# Fitting a nanobody to a mixed aromatic and acidic site on a hydrolase

This site on an alpha/beta fold hydrolase from Nesterenkonia mixes aromatic and aliphatic side chains with acidic ones. A binder has to cover the nonpolar surface while leaving the carboxylates either solvated or paired. All structures and binding effects described here are computed, not measured.

Target sequence: MSHFVLIPGLWLQASSWDQVVPHLESAGHSADALTLPSAAGTTLQEWTDSVVKALDTAQQPVVLVGHSAGCGLAYAAADARPERVRRLVLIGGFPLPDGMPLLDEDLPAEALIELPEFSVFSEEDLAGLDDAALEQFRAESVPVPAAVFESTLSLRNPARLQIPTTAVCTEYSAAQLKKWTDEGLPPTTELPKLAELNYIDLPTGHWPQFSRPKDLAELLVRAAGD

Starting nanobody: QVKLEESGGGSVQTGGSLRLTCAASGRTLNILAMGWFRQAPGKEREFVSGIKWFTDGTGYADSVKGRFTISRDNAKNTVDLQMNSLKPEDTAIYYCAAKPYDGFLLIRSFVQYWGQGTQVTVSS

Folding the sequences together gives this model.
């Protein structure tokens, strides 16, 4: 019996996990799918505090799951509460290093970043998303407050490096991620520091919550058992 | 710390072709996607095409699909846009764009580096 805390990626909210959570519950687990604050001016600290609140509220240390940019946020929250995180699962994103923003951007702090036209994403990103999935994504999307990206991660607790971590590779493979890590690409530089890192391929686009929700849930259940 | 230089713009008649090239220099290890935006007079800058730096991932605005092809040469740090079957509505200043970090293509708000632009004019 594990408790999952699920952090959405950009433009997504708790409902992006609606096809995943029932499979976790059928396997005897519980889940808290988060919706991050989306008001203009929302800060990285407010996003981090939202996750930390979920960690502190849970009855036991959790399996903390991040998707995409939510991976960096998961890692920041795990740094703040390493004893409250039994396992990290990072889906299609990175455990970003100290001093890095979740994303680079050049917008005013008051800006809200809306979900763009899907044509700006590559075919490999969109793999597995039919028209119904894209319609749902758009209908349930939330804007991203640009102020989140004005500050950088402040990682202070090396105990974060002892948390067992699973990297779930989707539109890019585990082999590609390892290659980027060996080449020293800046968002990957925390990966070699982790004491226990497992890589799992789940070949699909960038949003397995929509394209392969059952397979994603089975992967999360297995990660919780490790 | 990344510099982008465009070339290949000019004037052609409707139905013609042009090839744009963008060369990146400086700290190019940080670039994960490059591509092109365009801006017609009185309009906002819009996405045209993008390519991921370390995969074969490409994307195209609906208005150019099937007519434009983006490609990259990592050894030369260049990205090309082959523009075929040009129409008067393709007339714009074309800007090379690059962003560092993340696995997405070029979302305008996430672009960190811009070229100075090259004019493309398609006459009737």

Residues are numbered sequentially along each chain, not by an antibody scheme, and all mutations are in the binder. At the start, binder K52 in CDR2 forms salt bridges with target E124 and D125, while CDR3 brings F104, L105, I107 and F110 against a largely nonpolar surface.

## The CDR1 edge and the CDR3 loop

The first candidate carries L29→R in CDR1, where the leucine only grazes target E183 and L185. What the mutation does is reduce predicted binding. The model cannot place this binder reliably, so no contacts are available to explain the loss.

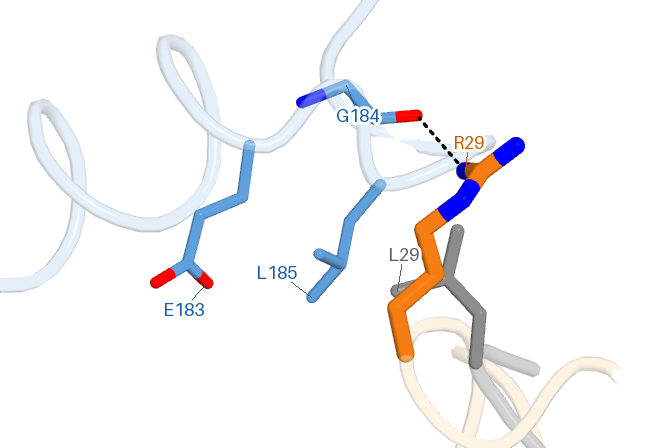
L29→R is shown near target E183, G184 and L185, with the old side chain in gray, the new one in orange and the target residues in blue. Throughout, dashed lines are the polar contacts of just the one model drawn; the text goes by what most predictions agree on, which may be fewer bonds.

L29→R/F104→L pairs that mutation with a change in CDR3, where the phenylalanine rests against target W11, F121 and H206. The predicted effect is that binding gets much weaker than in the starting design. No dependable structure emerges, but the loss exceeds that of L29→R alone, which suggests that the aromatic ring matters.

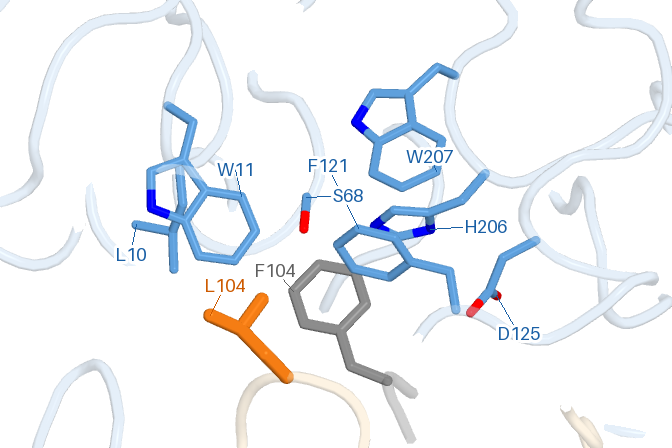
F104→L is shown among target residues including W11, F121, H206 and W207.

D102→V/S109→A replaces two polar CDR3 residues that lie against target L103 and L107, respectively. Taken together, the mutations appear roughly neutral for predicted binding, and the starting design stays in place. Binder V102 touches target L96, M100, L102 and L103, and A109 adds target I113. However, binder T58 loses its backbone hydrogen bond to target E123, and binder F104 trades target F121 and H206 for Y172 and W180. The gains and losses may cancel.

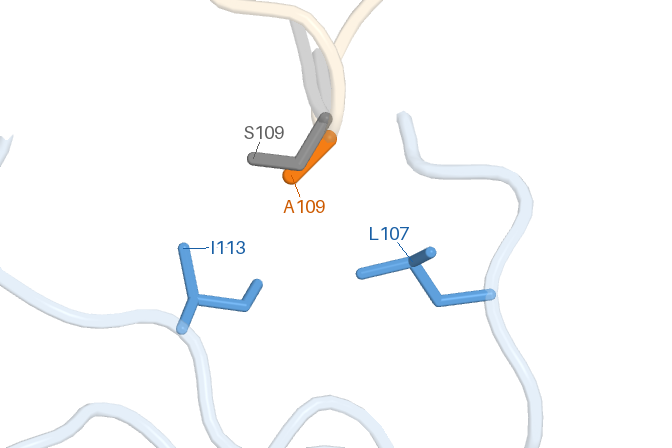
S109→A is shown beside target L107 and I113.

## CDR2 alongside CDR3

T58→M/I107→W alters the CDR2 threonine whose backbone pairs with target E123, and a CDR3 isoleucine seated against target W11, P116 and F121. With both introduced, predicted affinity falls sharply. The binding geometry is uncertain. Either larger side chain could crowd the interface, and their effects cannot be separated.

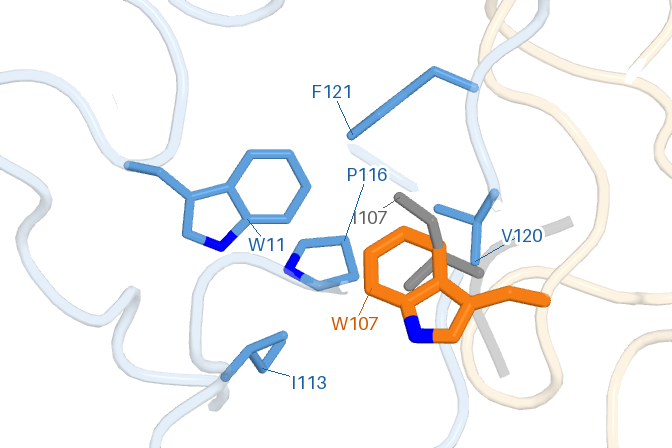
I107→W is shown with target W11, I113, P116, V120 and F121.

G59→Y/S109→A changes a CDR2 glycine that skims target F121 and S122, along with the serine next to target L107. Predicted binding with this pair worsens greatly, and the model settles on no reliable complex. Because S109→A is tolerated alongside D102→V, the bulky tyrosine is the likelier cause, although it is not tested alone.

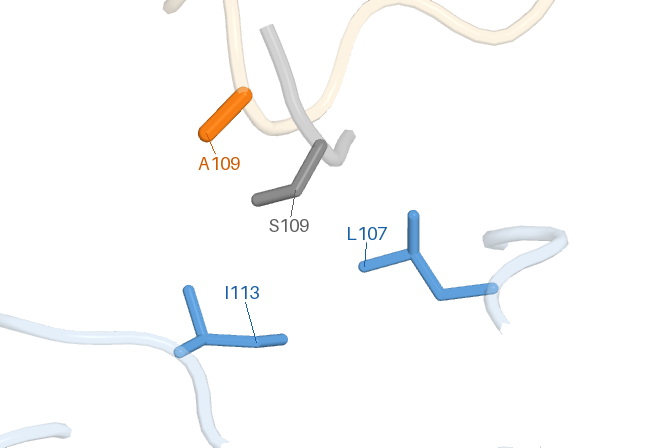
The S109→A mutation of this pair is shown with target L107 and I113.

In F54→Y/D102→P, the original CDR2 phenylalanine contacts target W180 and L185, and the CDR3 aspartate contacts target L103. What the pair does is boost predicted binding, making this the best design so far, and both mutations are carried forward.

Binder Y54 now lies against target Q176 and W180, while P102 meets target F94, Y172 and W180. Binder F110 also reaches target F149, although some contacts disappear, including the backbone bond from binder T58. Proline may suit these aromatic neighbors better than a carboxylate and may stiffen the loop, but neither mutation can be credited separately.

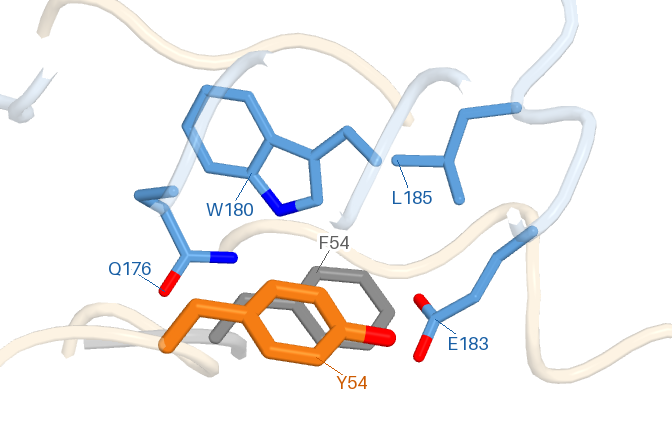
F54→Y is shown with target Q176, W180, E183 and L185.

K52→Y/F104→K replaces the lysine paired with target E124 and D125, and the phenylalanine that in this design touches target F121. The expected effect is that binding gets much weaker than in the best design so far. There is no trustworthy structure to inspect, but removing salt bridges and placing a charge among aromatic rings are both plausible costs.

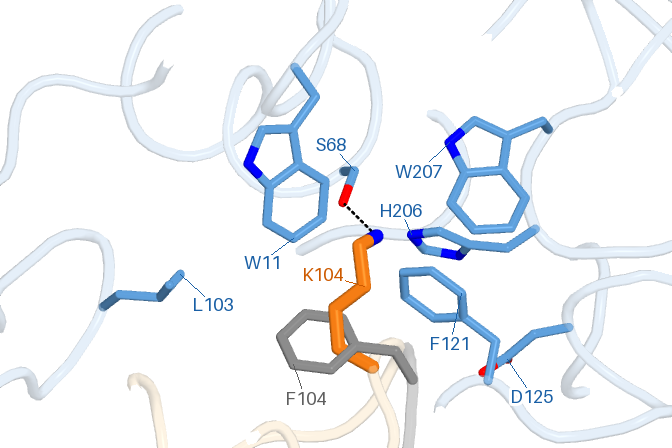
F104→K is shown with target residues including W11, F121, D125 and H206.

## The CDR3 tip and the periphery

G103→Y puts a side chain on a CDR3 glycine that makes only glancing contact with target D125, E171 and H206. Taken on its own, the mutation appears to favor binding in the model, and it joins Y54 and P102 in the best design so far.

The tyrosine fits against target S68, G93, F94, L103 and H206 and forms a hydrogen bond to the backbone of F94. It probably fills space that glycine leaves empty, gaining enough to outweigh a lost contact between binder Q112 and target D104.

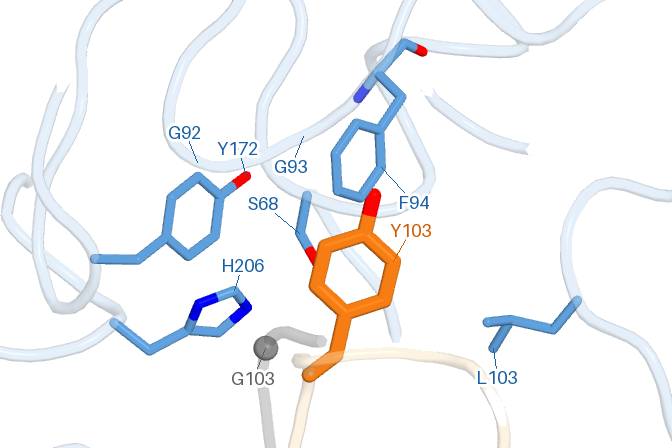
G103→Y is shown with target residues including S68, G93, F94, L103 and H206.

L29→R/Q112→N changes the CDR1 leucine, now resting on target L185, and a CDR3 glutamine that just reaches target D104. With the pair introduced, computed affinity falls. Binder N112 gains a hydrogen bond to target D104, but R29 only brushes target E183, G184 and L185. The new bond may not repay the lost nonpolar packing.

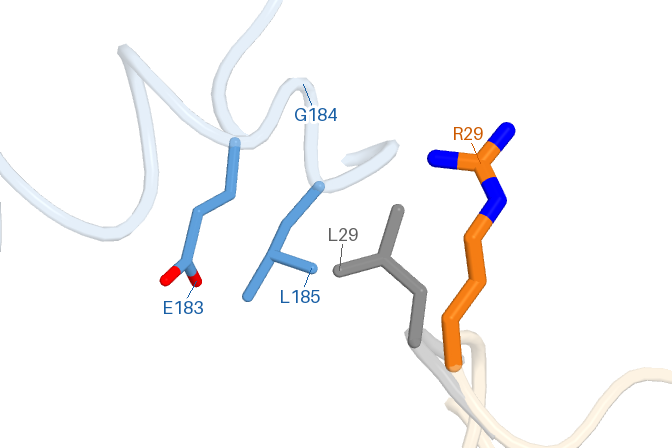
L29→R is shown beside target E183, G184 and L185.

F104→L alone replaces a ring now surrounded by target L10, W11, F121, H206 and W207. Predicted binding with this mutation worsens. Leucine keeps all those neighbors but L10, while binder K52 and I107 lose their packing against target E124 and P116, respectively. The smaller side chain probably fills this aromatic pocket less completely.

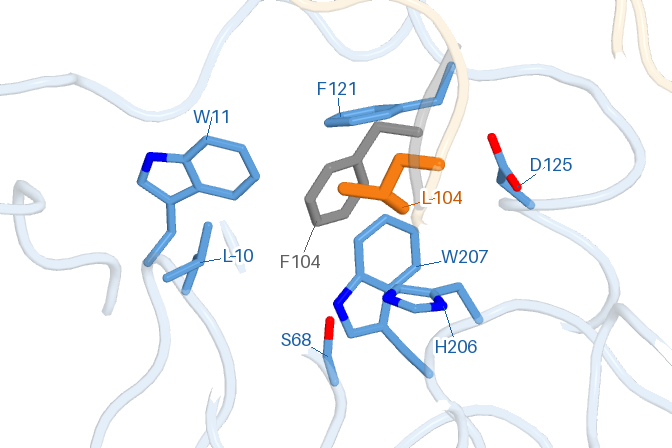
F104→L is shown with target residues including L10, W11, F121, H206 and W207.

The next candidate applies only L29→R to the best design so far, again replacing the leucine on target L185. What this does is reduce modelled binding. Arginine keeps just a marginal contact with that residue, suggesting that a long, charged side chain suits this edge less well than leucine.

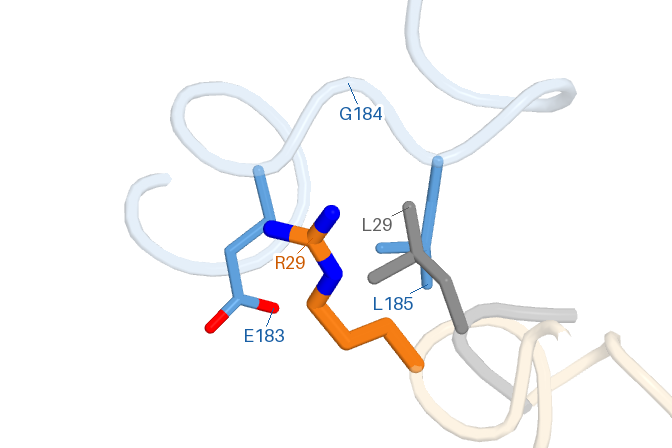
L29→R is shown with target E183, G184 and L185.

F104→L/Q112→N changes both the ring in the target's aromatic pocket and the glutamine near target D104. The expected effect is that binding gets weaker. Binder N112 lies against target D104 and hydrogen-bonds to it, but L104 again misses target L10. The polar gain apparently does not make up for the ring.

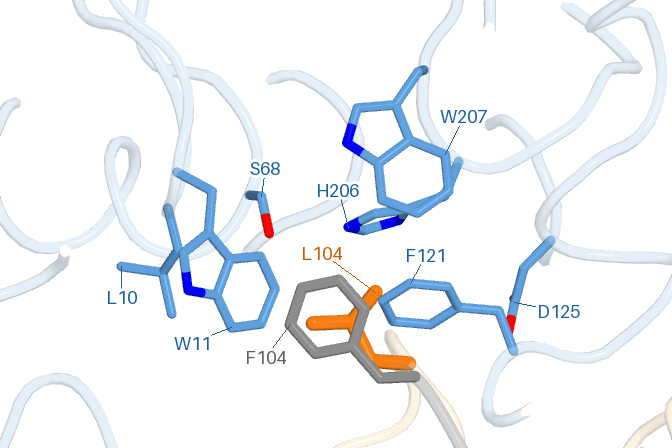
The F104→L mutation of this pair is shown among target residues including L10, W11, F121 and W207.

L105→P/Q112→N replaces a CDR3 leucine lying on target F121 and S122, along with the same glutamine near target D104. Taken together, the mutations appear to strongly disfavor binding in the model. Binder P105 contacts target V120 and F121, N112 again bonds to target D104, and binder Y60 gains a backbone bond to target S119. However, binder Y103 loses its hydrogen bond to target F94. Proline may distort the loop here, although it is not tested alone.

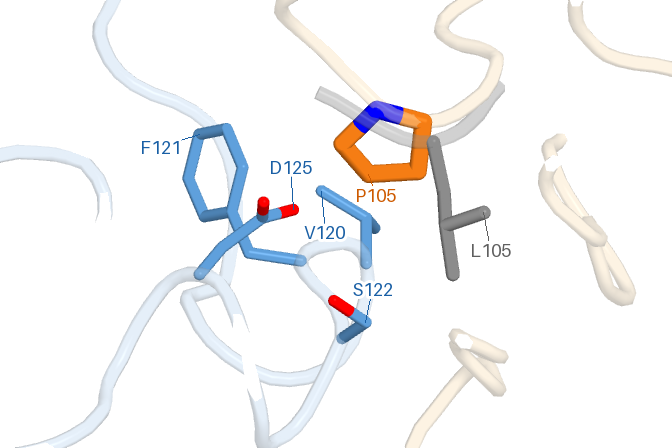
L105→P is shown with target V120, F121, S122 and D125.

P100→I/F104→E alters a CDR3 proline with no consistent target contact, and the phenylalanine against target L10, W11, F121, H206 and W207. With both introduced, predicted affinity falls steeply. Neither new residue holds a contact with the target. Binder Q112 gains a hydrogen bond to the backbone of target D104, but binder Y103 loses its own to target F94. A carboxylate is probably too costly to bury where the ring sat, though the isoleucine may also contribute.

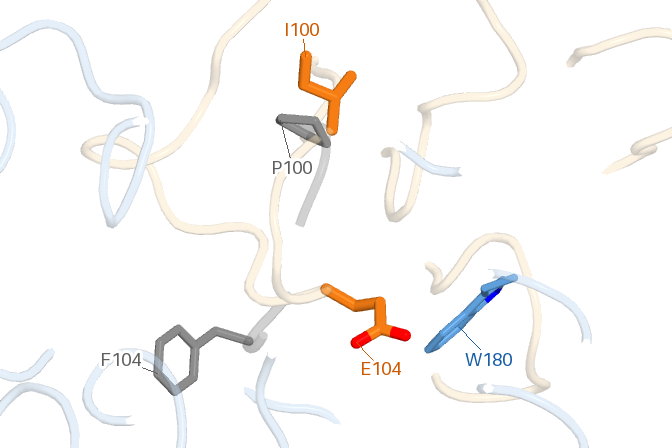
P100→I/F104→E is shown with target W180, with the old binder laid onto the new pose.

## The whole interface

The best design overall carries F54→Y/D102→P/G103→Y. It is predicted to bind far better than the starting nanobody, and its interface is modelled with confidence.

Final nanobody: QVKLEESGGGSVQTGGSLRLTCAASGRTLNILAMGWFRQAPGKEREFVSGIKWYTDGTGYADSVKGRFTISRDNAKNTVDLQMNSLKPEDTAIYYCAAKPYPYFLLIRSFVQYWGQGTQVTVSS

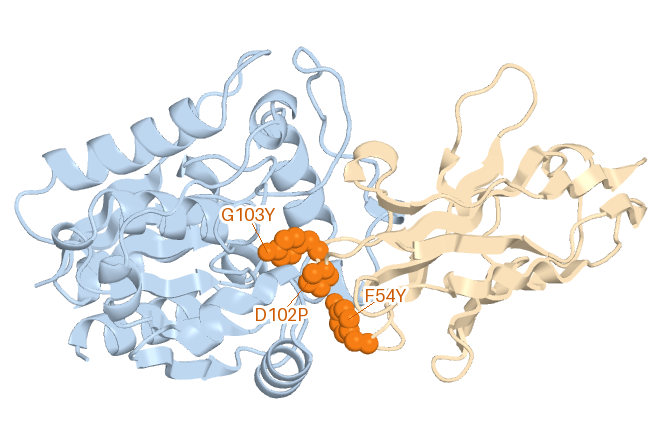
The final complex is shown with the target in pale blue, the binder in pale orange and the side chains that differ from the start as orange spheres.

The predictions favor an aromatic CDR3 tip, with binder Y103 reaching the backbone of target F94 and binder F104 filling the pocket of target L10, W11, F121, H206 and W207. Binder L105, I107 and F110 cover the adjoining nonpolar surface. Binder Y54 and P102 are favored as a pair near target Y172 and W180, while the positive K52 and polar T55 of the binder meet the acidic patch of target E124 and D125.

The predictions argue against leucine at binder position 104 and arginine at 29. Charged residues at 104, proline at 105, tyrosine at 52 and added bulk at 58, 59 or 107 also look unfavorable, though each is seen only in a pair. An extra hydrogen bond from position 112 rescues no candidate that carries it, so preserving the nonpolar packing appears to come first.